Scientist: The chemical problem first. This face of the target sets oily side chains among acidic and basic ones, so a binder has to cover grease without stranding charge. The target is a CooT family nickel-binding protein from Chloroflexota, possibly one domain of it.
Target sequence: MCIATVYVDEAGRMERVMQDVISVESENYGILLTTILGEEKLLEGKIKDIDFLKHSVIVEKDTSNK
The binder is an antibody Fv, numbered sequentially along each chain.
Starting heavy-chain and light-chain: VH: QVQLVQSGAEVKKPGSSVKVSCKASGGTSSNLLISWVRQAPGQGLEWMGWIYIGDGDTNYAQKFQGRVIITADESSNTAYMELNSLKSEDTAVYYCAKEREVISLLSGISHFYLPNIWGQGTMVTVSS VL: DIVLTQTPLSLPVSLGDQASISCRSSQSLLDSNGNTYLHWYLQKPGQSPKLLIYKVSYRYSGVPDRFSGSGSGTDFTLKISRVEAEDLGVYFCSQNYPGSPITFGAGTKLELK

Backbone model:
Amino acid sequence: MCIATVYVDEAGRMERVMQDVISVESENYGILLTTILGEEKLLEGKIKDIDFLKHSVIVEKDTSNK
Amino acid sequence: QVQLVQSGAEVKKPGSSVKVSCKASGGTSSNLLISWVRQAPGQGLEWMGWIYIGDGDTNYAQKFQGRVIITADESSNTAYMELNSLKSEDTAVYYCAKEREVISLLSGISHFYLPNIWGQGTMVTVSS
Amino acid sequence: DIVLTQTPLSLPVSLGDQASISCRSSQSLLDSNGNTYLHWYLQKPGQSPKLLIYKVSYRYSGVPDRFSGSGSGTDFTLKISRVEAEDLGVYFCSQNYPGSPITFGAGTKLELK
């Protein structure tokens, strides 16, 4: 089971917003994150980078016209 | 996918109490935020309070403070709403609703909660 | 408490009509983070409320694009470009501005003429 840590990149500054994430699902205005314990959070952003070796997902503000 | 199933309809006499259950299934979260909202026949929605199932932390609308008790059983992932000293005006459908946490990136990182999944409702009729 | 005033309370339509529903808040729902905490729910006859639009204009998952929301600060509008039979019911606006109790508008009943 792949467990990831999700960070937000805000102008080069990384903030950890969620740990132990096992599921990432696309939604209309962001990504739905689910932890191994079943906590769900909707993160209003887009995936910038995924590092499978470091088990990290980098998310940034979605600046596309919405 | 979380689903909320509420206990069945109740008919009560004035002055008694009612306890409505709301069981969350299809998820394993120990940190669900559940709101209770009621709707009298032909009327709008009225928020009563919320509970975090995991730690039992609650908040009550001022109108219901002192009459409503919201509790949870984490092991069964169930929230309860008990309304005391019932009056005919308490006749309503009582809903539980699960709130989703949203992390907004508009200006820095901010969080808020939003009801997104509702139980089927429980009719409580108070009549003499 | 933040009061939400909906107009009209009843909106008779024919299928295929455009519908427009207003919600006015007693105070601004815009916070310093740029979020506006105004949401729309639809309650079909005999059903529980369902989330339709959140944060003014964000369509919830599975909501058709004929539904759109707009507004700013205190004045908000829900539009349905072409009303279908499944859209009939009562529409509620709701606010959850941080630090205030959740409140709802009185509802707008969308019904056939």
How does it sit?

Colleague: Heavy-chain CDR-H3 does most of the work. Glu101 forms a salt bridge with target Lys41, and Ile103 pairs backbone to backbone with target Leu42 and Glu44. Leu105 and Ile109 cover target Val8. From the light-chain, Lys55 bridges to target Glu44 and Tyr58 lies against target Tyr29. All of this is computed: the structures are modelled, and each verdict comes from a prediction model's score for the interface, not from an assay.

Scientist: The first step puts alanine in place of heavy-chain Ser29, in CDR-H1, and phenylalanine in place of heavy-chain Arg100, in CDR-H3. What happens?

Colleague: Together they are expected to reduce affinity, so the incumbent stays. Arg100 had a salt bridge with target Glu27; Phe100 lies against target Leu42 instead. Residue 29 has only slight contact either way. Heavy-chain Asn31 also loses its packing against target Glu39. My inference is that the bulky ring fits poorly here, but the pair isn't separated.

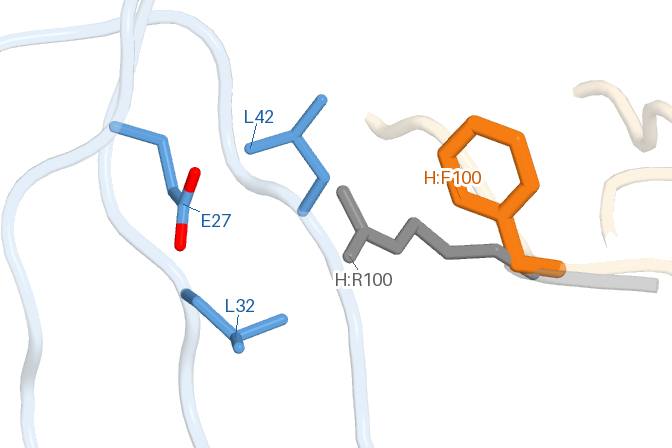
Phenylalanine in place of heavy-chain Arg100, with the old side chain in gray, the new one in orange and target Glu27, Leu32 and Leu42 in blue. Dashes in these pictures mark polar contacts in a single prediction; the text follows the consensus of the predictions, so the two can differ.

Scientist: Next, three CDR-H3 mutations on the heavy-chain: glycine in place of Arg100, leucine in place of Ile103 and proline in place of Gly108.

Colleague: The predicted effect is strongly negative, and the incumbent holds. Before, Arg100 bridged to target Glu27, Ile103 paired with the target strand and touched Lys41 and Leu43, and the backbone of Gly108 bonded to target Glu10. Afterwards the model can't place the binder reliably, so there are no new contacts to read. Perhaps proline, which is rigid and lacks a backbone NH, disturbs the loop.

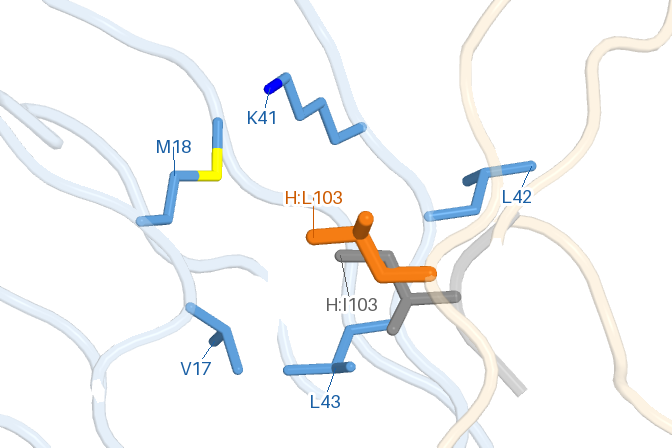
Leucine in place of heavy-chain Ile103, near target Val17, Met18, Lys41, Leu42 and Leu43.

Scientist: And lysine in place of heavy-chain Thr28, in CDR-H1, with isoleucine in place of heavy-chain Val102, in CDR-H3?

Colleague: This step is expected to enhance affinity, and both mutations join the incumbent. Thr28 only grazed target Leu37 and Gly38, whereas Lys28 forms a salt bridge with target Glu25. Ile102 keeps valine's contacts with target Leu42 and Glu44. The new charge pair is a plausible reason, though nothing here isolates it from the larger aliphatic at 102.

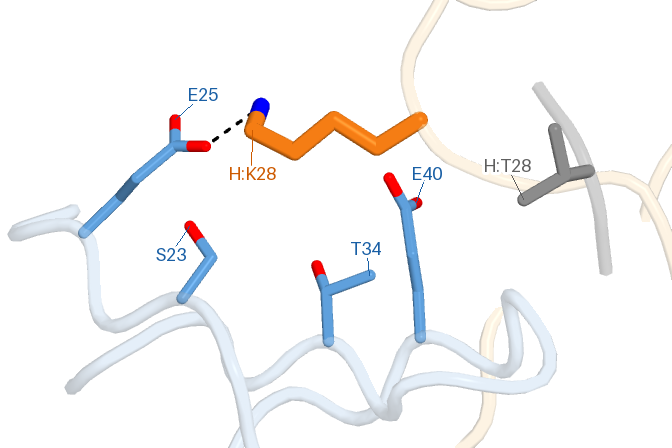
Lysine in place of heavy-chain Thr28, with the old binder laid onto the new pose and target Ser23, Glu25, Thr34 and Glu40 drawn.

Scientist: From there, aspartate in place of heavy-chain Ser30, in CDR-H1, and leucine in place of heavy-chain Ile102.

Colleague: A large predicted loss, so neither is kept. Ser30 had only light contact with target Leu37 and Gly38, while Ile102 lay against Leu42 and Glu44. The new complex has no dependable pose, so contacts can't explain the fall. One possibility is that aspartate's negative charge is unwelcome on a target face rich in glutamate.

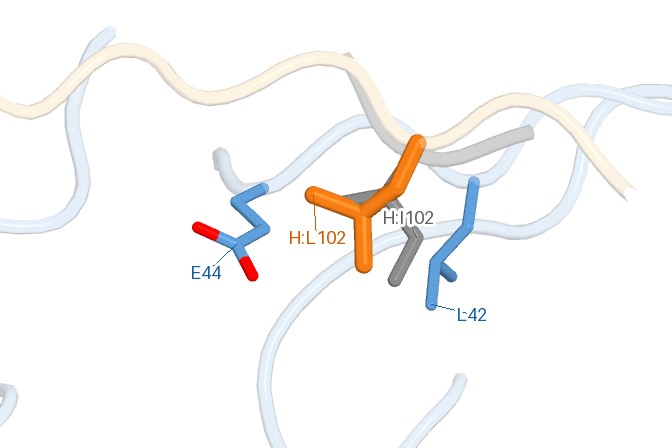
Leucine in place of heavy-chain Ile102, with target Leu42 and Glu44.

Scientist: Now light-chain CDR-L2: leucine in place of Ser57, tryptophan in place of Tyr60 and proline in place of Ser61.

Colleague: Affinity is predicted to drop a great deal, and the incumbent is unchanged. All three residues sit at the rim, near target Glu27, Asn28 and Tyr29, and their own contacts stay faint; Trp60 has none that lasts. The damage shows elsewhere. Heavy-chain Arg100 loses its salt bridge with Glu27, and Ile109 loses target Val17. Perhaps the added bulk shifts the binder slightly, but the three can't be told apart.

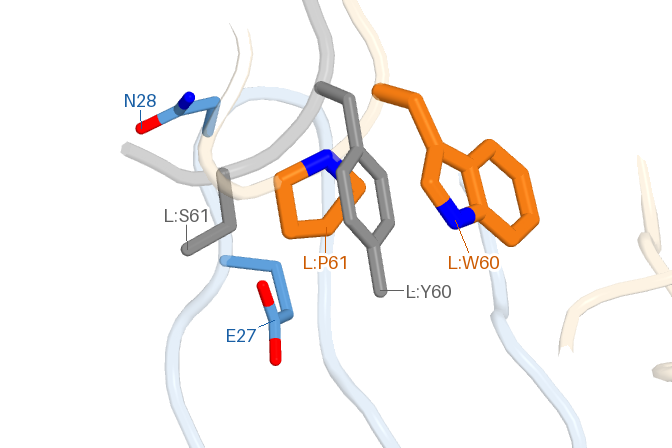
Proline in place of light-chain Ser61 and tryptophan in place of light-chain Tyr60, with target Glu27 and Asn28.

Scientist: Tyrosine in place of heavy-chain Ser29, with serine in place of heavy-chain Leu105, in CDR-H3?

Colleague: The predicted effect is negative, and large; the incumbent remains. Leu105 covered target Val8, Leu43, Glu44 and Lys61. Ser105 keeps only Lys61 from that set, though its side chain hydrogen-bonds to the backbone of target Glu44 and Asp62. Tyr29 adds little contact of its own. Probably a small polar group can't replace leucine's greasy cover, though Tyr29 may share the blame.

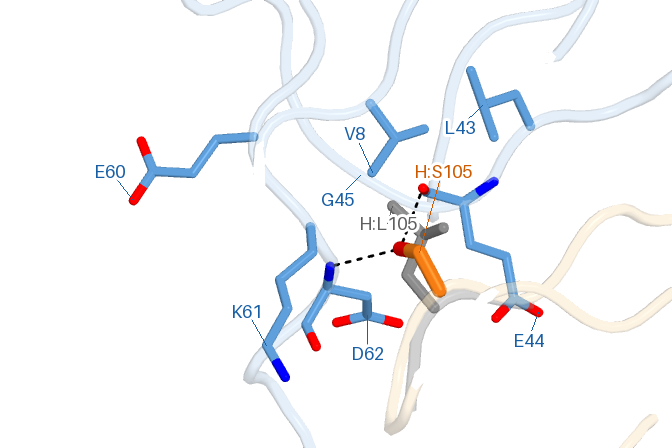
Serine in place of heavy-chain Leu105, with target Val8, Leu43, Glu44, Gly45, Glu60, Lys61 and Asp62.

Scientist: Then tyrosine in place of heavy-chain Gly108, asparagine in place of heavy-chain Ile109 and phenylalanine in place of light-chain Arg59.

Colleague: Again affinity is expected to fall sharply, and none of the three is adopted. Ile109 packed against target Val8, Glu15 and Val17; Asn109 has just a hydrogen bond to Glu15. Tyr108 finds no lasting contact. Phe59 keeps the hydrogen bonds to target Asn28 and Tyr29, because the binder's backbone makes them. I'd infer that polar asparagine suits the valines badly, without ruling out the other two.

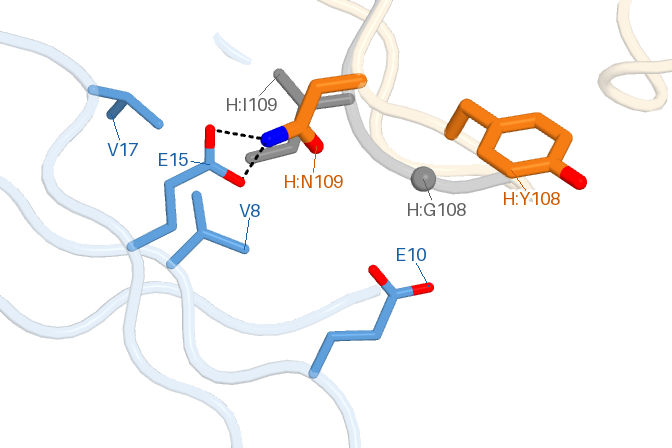
Asparagine in place of heavy-chain Ile109 and tyrosine in place of heavy-chain Gly108, with target Val8, Glu10, Glu15 and Val17.

Scientist: On the light-chain, methionine in place of Tyr54, a framework residue beside CDR-L2, and serine in place of Tyr60.

Colleague: That pair is expected to reduce affinity, so the incumbent stands. Tyr54 lightly touched target Tyr29, Leu42 and Glu44; Met54 loses the Tyr29 part. Ser60 gains a backbone hydrogen bond to target Asn28, but neighbouring Arg59 loses its own to Tyr29. These small exchanges don't clearly explain the result.

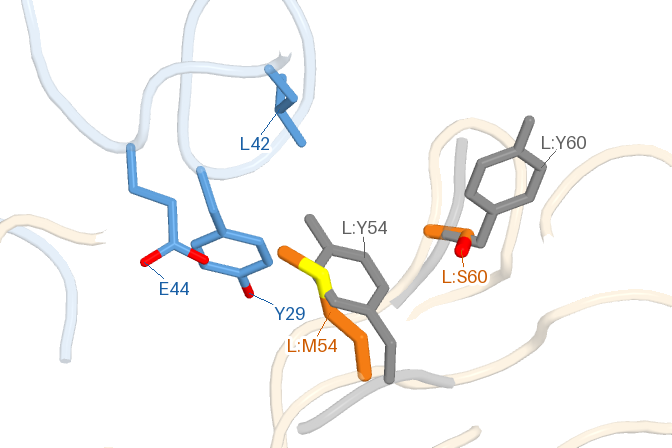
Methionine in place of light-chain Tyr54 and serine in place of light-chain Tyr60, with target Tyr29, Leu42 and Glu44.

Scientist: The same methionine in place of light-chain Tyr54, this time with serine in place of light-chain Arg59?

Colleague: The predicted effect is negative here too, and nothing carries forward. Met54 again touches only target Leu42 and Glu44, lightly. Ser59 keeps the backbone hydrogen bond to target Asn28 but loses the one to Tyr29. Weaker hold on Tyr29 may matter, but the contacts don't say which mutation costs more.

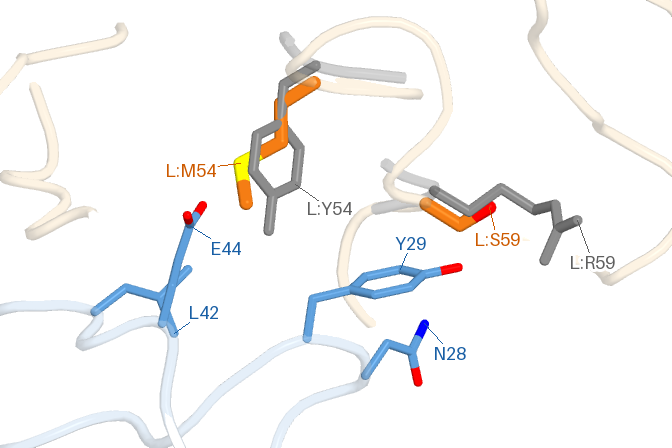
Serine in place of light-chain Arg59 and methionine in place of light-chain Tyr54, with target Asn28, Tyr29, Leu42 and Glu44.

Scientist: Methionine in place of light-chain Tyr54 once more, with methionine in place of light-chain Lys55, in CDR-L2, and serine in place of heavy-chain Leu106, in CDR-H3.

Colleague: Affinity is expected to improve, and all three mutations enter the incumbent. Lys55 gives up its salt bridge with target Glu44, and Met55 lies against target Tyr29 instead. Met54 now rests on Tyr29 and Leu42, and heavy-chain Ile102 reaches Tyr29 as well. Ser106 loses the backbone hydrogen bond that Leu106 made to target Lys61. Nonpolar cover around Tyr29 may outweigh the lost charge pair, but the credit belongs to the set.

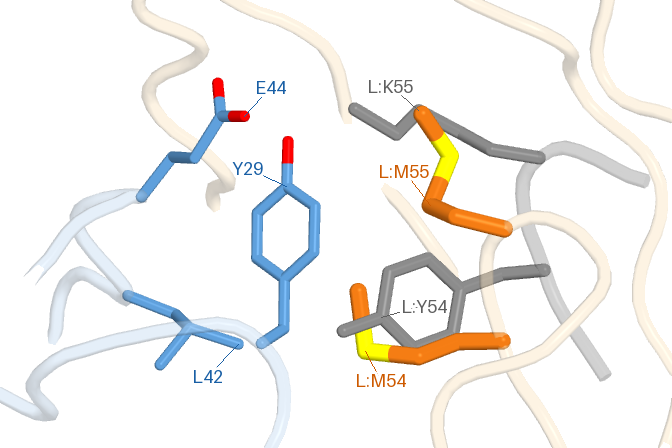
Methionine in place of light-chain Tyr54 and of light-chain Lys55, with target Tyr29, Leu42 and Glu44.

Scientist: What about isoleucine in place of heavy-chain Lys28 and lysine in place of light-chain Met55?

Colleague: The two are expected to reduce affinity, and the incumbent keeps Lys28 and Met55. By now Lys28 only brushes target Gly38, its bridge to Glu25 gone, and Ile28 does little more. Lys55 recovers the salt bridge with target Glu44 and still covers Tyr29, yet Met54 loses Leu42. So that bridge doesn't guarantee a gain; perhaps burying lysine's charge costs too much.

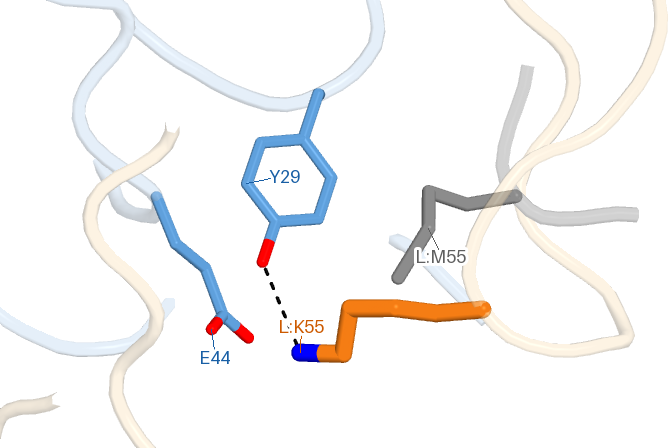
Lysine in place of light-chain Met55, with target Tyr29 and Glu44.

Scientist: Threonine in place of heavy-chain Ser106, then, with tryptophan in place of light-chain Tyr58, in CDR-L2.

Colleague: A severe loss is predicted, and both are dropped. The backbone of Thr106 does gain hydrogen bonds to target Glu44 and Lys61. But Trp58 gives up target Asn28 and Lys66, and heavy-chain Ile102 and light-chain Met54 and Met55 all come away from target Tyr29. Tryptophan's size probably crowds that cluster, though threonine isn't cleared.

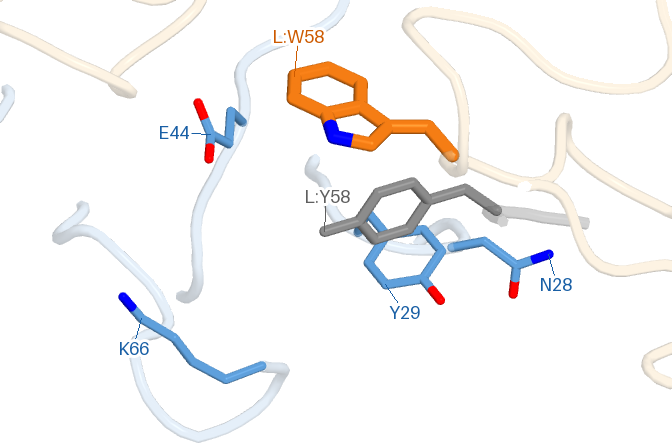
Tryptophan in place of light-chain Tyr58, with target Asn28, Tyr29, Glu44 and Lys66.

Scientist: Isoleucine in place of heavy-chain Arg100 and isoleucine in place of heavy-chain Pro115, both in CDR-H3?

Colleague: The predicted effect is positive, so both are carried forward. Arg100 had its salt bridge with target Glu27 and lay on Leu32 and Leu42; Ile100 moves to target Glu40 and Lys41. Residue 115 has no lasting contact before or after. The backbone of Ser106 now bonds to target Glu44 and Lys61. A compact aliphatic may simply fit better at 100, although any effect of Ile115 is hidden in the pair.

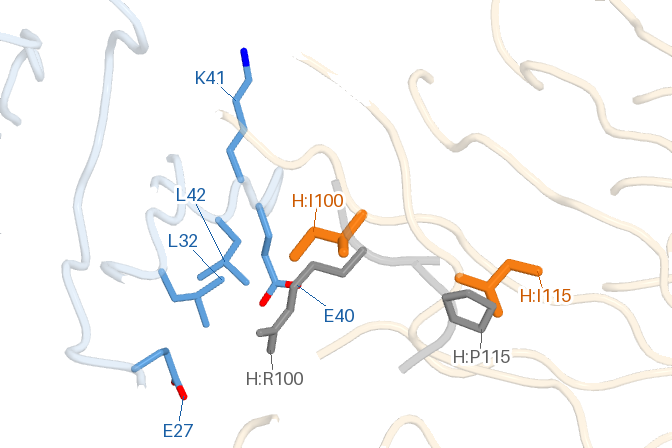
Isoleucine in place of heavy-chain Arg100 and of heavy-chain Pro115, with target Glu27, Leu32, Glu40, Lys41 and Leu42.

Scientist: Back to light-chain CDR-L2: phenylalanine in place of Tyr58 and leucine in place of Arg59.

Colleague: Affinity is predicted to stay about the same, so the incumbent isn't replaced. Phe58 still lies on target Tyr29 but loses Asn28, and the backbone of Leu59 keeps its hydrogen bond to Asn28. Keeping an aromatic ring at 58 is the likely reason so little changes.

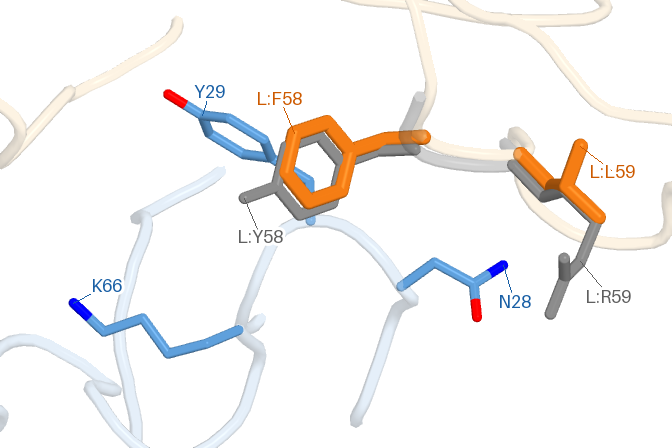
Phenylalanine in place of light-chain Tyr58 and leucine in place of light-chain Arg59, with target Asn28, Tyr29 and Lys66.

Scientist: Tyrosine in place of heavy-chain Glu101 and methionine in place of heavy-chain Leu105?

Colleague: They are expected to reduce affinity, and the incumbent is kept. Tyr101 holds the backbone pairing with target Leu42 but loses the salt bridge with Lys41. Met105 retains leucine's contacts and adds target Glu60. Nearby, Ile100 loses Glu40 and Lys41, and Ile102 loses Leu42. Tyrosine can't supply the charge that Lys41 had as a partner, which is a likely part of the cost.

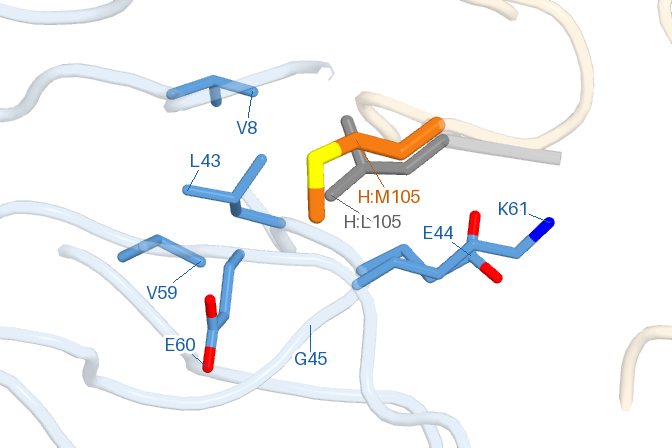
Methionine in place of heavy-chain Leu105, with target Val8, Leu43, Glu44, Gly45, Val59, Glu60 and Lys61.

Scientist: Next, phenylalanine in place of heavy-chain Ile100, histidine in place of light-chain Tyr58 and glycine in place of light-chain Ser61.

Colleague: The predicted effect is strongly negative, and all three are discarded. Phe100 leaves target Glu40 and Lys41 for Leu32 and Leu42, and Ile102 loses Leu42. His58 keeps Tyr29 but not Asn28, while Gly61 has no side chain to make serine's hydrogen bond to target Glu27. Phenylalanine's bulk may be displacing Ile102, but the blame stays shared.

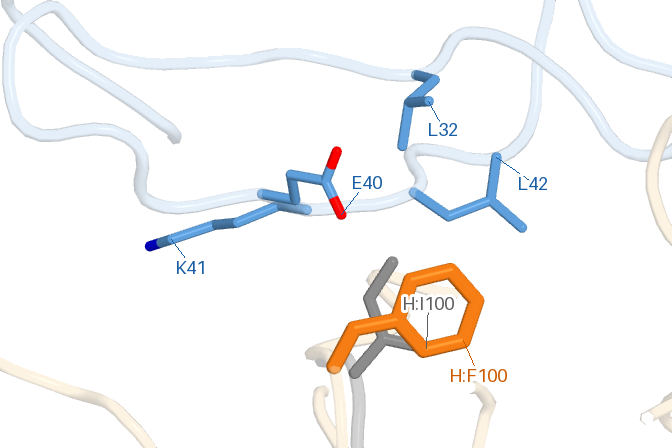
Phenylalanine in place of heavy-chain Ile100, with target Leu32, Glu40, Lys41 and Leu42.

Scientist: And arginine in place of heavy-chain Leu105 with aspartate in place of heavy-chain Ser106?

Colleague: This step is expected to reduce affinity, even though contacts increase. Arg105 gains a salt bridge with target Glu10 and side-chain hydrogen bonds to the backbone of Asp9, Glu44 and Glu60. Asp106 loses its backbone hydrogen bond to Glu44 and keeps the one to Lys61. The contact list doesn't explain the loss; aspartate's negative charge near Glu44 is one guess.

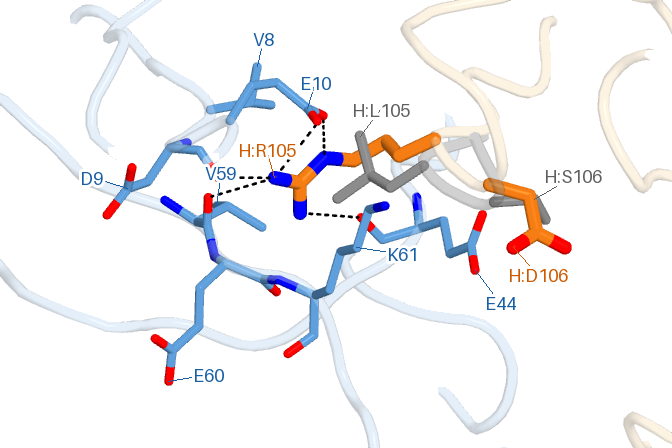
Arginine in place of heavy-chain Leu105 and aspartate in place of heavy-chain Ser106, with target Val8, Asp9, Glu10, Glu44, Val59, Glu60 and Lys61.

Scientist: So which design finishes on top?

Colleague: The incumbent from the isoleucine step at 100 and 115. It carries heavy-chain Lys28, Ile100, Ile102, Ser106 and Ile115, plus light-chain Met54 and Met55, and its predicted affinity is far better than the start's.
Final heavy-chain and light-chain: VH: QVQLVQSGAEVKKPGSSVKVSCKASGGKSSNLLISWVRQAPGQGLEWMGWIYIGDGDTNYAQKFQGRVIITADESSNTAYMELNSLKSEDTAVYYCAKEIEIISLSSGISHFYLINIWGQGTMVTVSS VL: DIVLTQTPLSLPVSLGDQASISCRSSQSLLDSNGNTYLHWYLQKPGQSPKLLIMMVSYRYSGVPDRFSGSGSGTDFTLKISRVEAEDLGVYFCSQNYPGSPITFGAGTKLELK

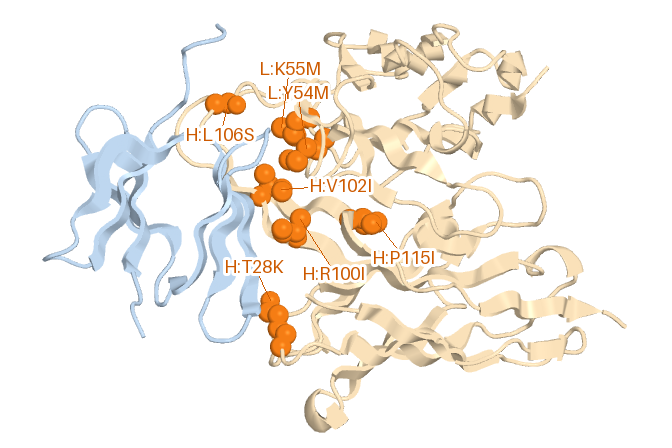
The whole final complex, with the target in pale blue, the binder in pale orange and the side chains that differ from the start as orange spheres.

Scientist: What does this target want from a binder, then?

Colleague: The predictions favor a CDR-H3 that lies along the target strand. Heavy-chain Glu101 should stay acidic for target Lys41. Positions 100, 102 and 103 favor isoleucine: phenylalanine at 100 sits in two losing steps, and leucine at 102 and at 103 in one each, always with other mutations. Leucine is the best choice seen at 105, since serine, methionine and arginine all come with losses. Position 109 wants a greasy side chain for target Val8, and 108 is safest as glycine. Serine suits 106 better than threonine or aspartate, as far as paired mutations can show.

On the light-chain, 58 wants a tyrosine or phenylalanine ring against target Tyr29, not tryptophan or histidine. Methionines at 54 and 55 look good together, but Met54 also appears in two losing steps, so its partners matter. Position 59 works through its backbone, so its side chain may be freer, and Ser61 is worth keeping. Avoid bulk at the CDR-L2 rim, polar groups over the valines and extra negative charge near the target's glutamates. And don't count salt bridges as sure gains: the best design gives up two of the starting ones, to Glu27 and Glu44. All of this remains prediction until someone measures binding.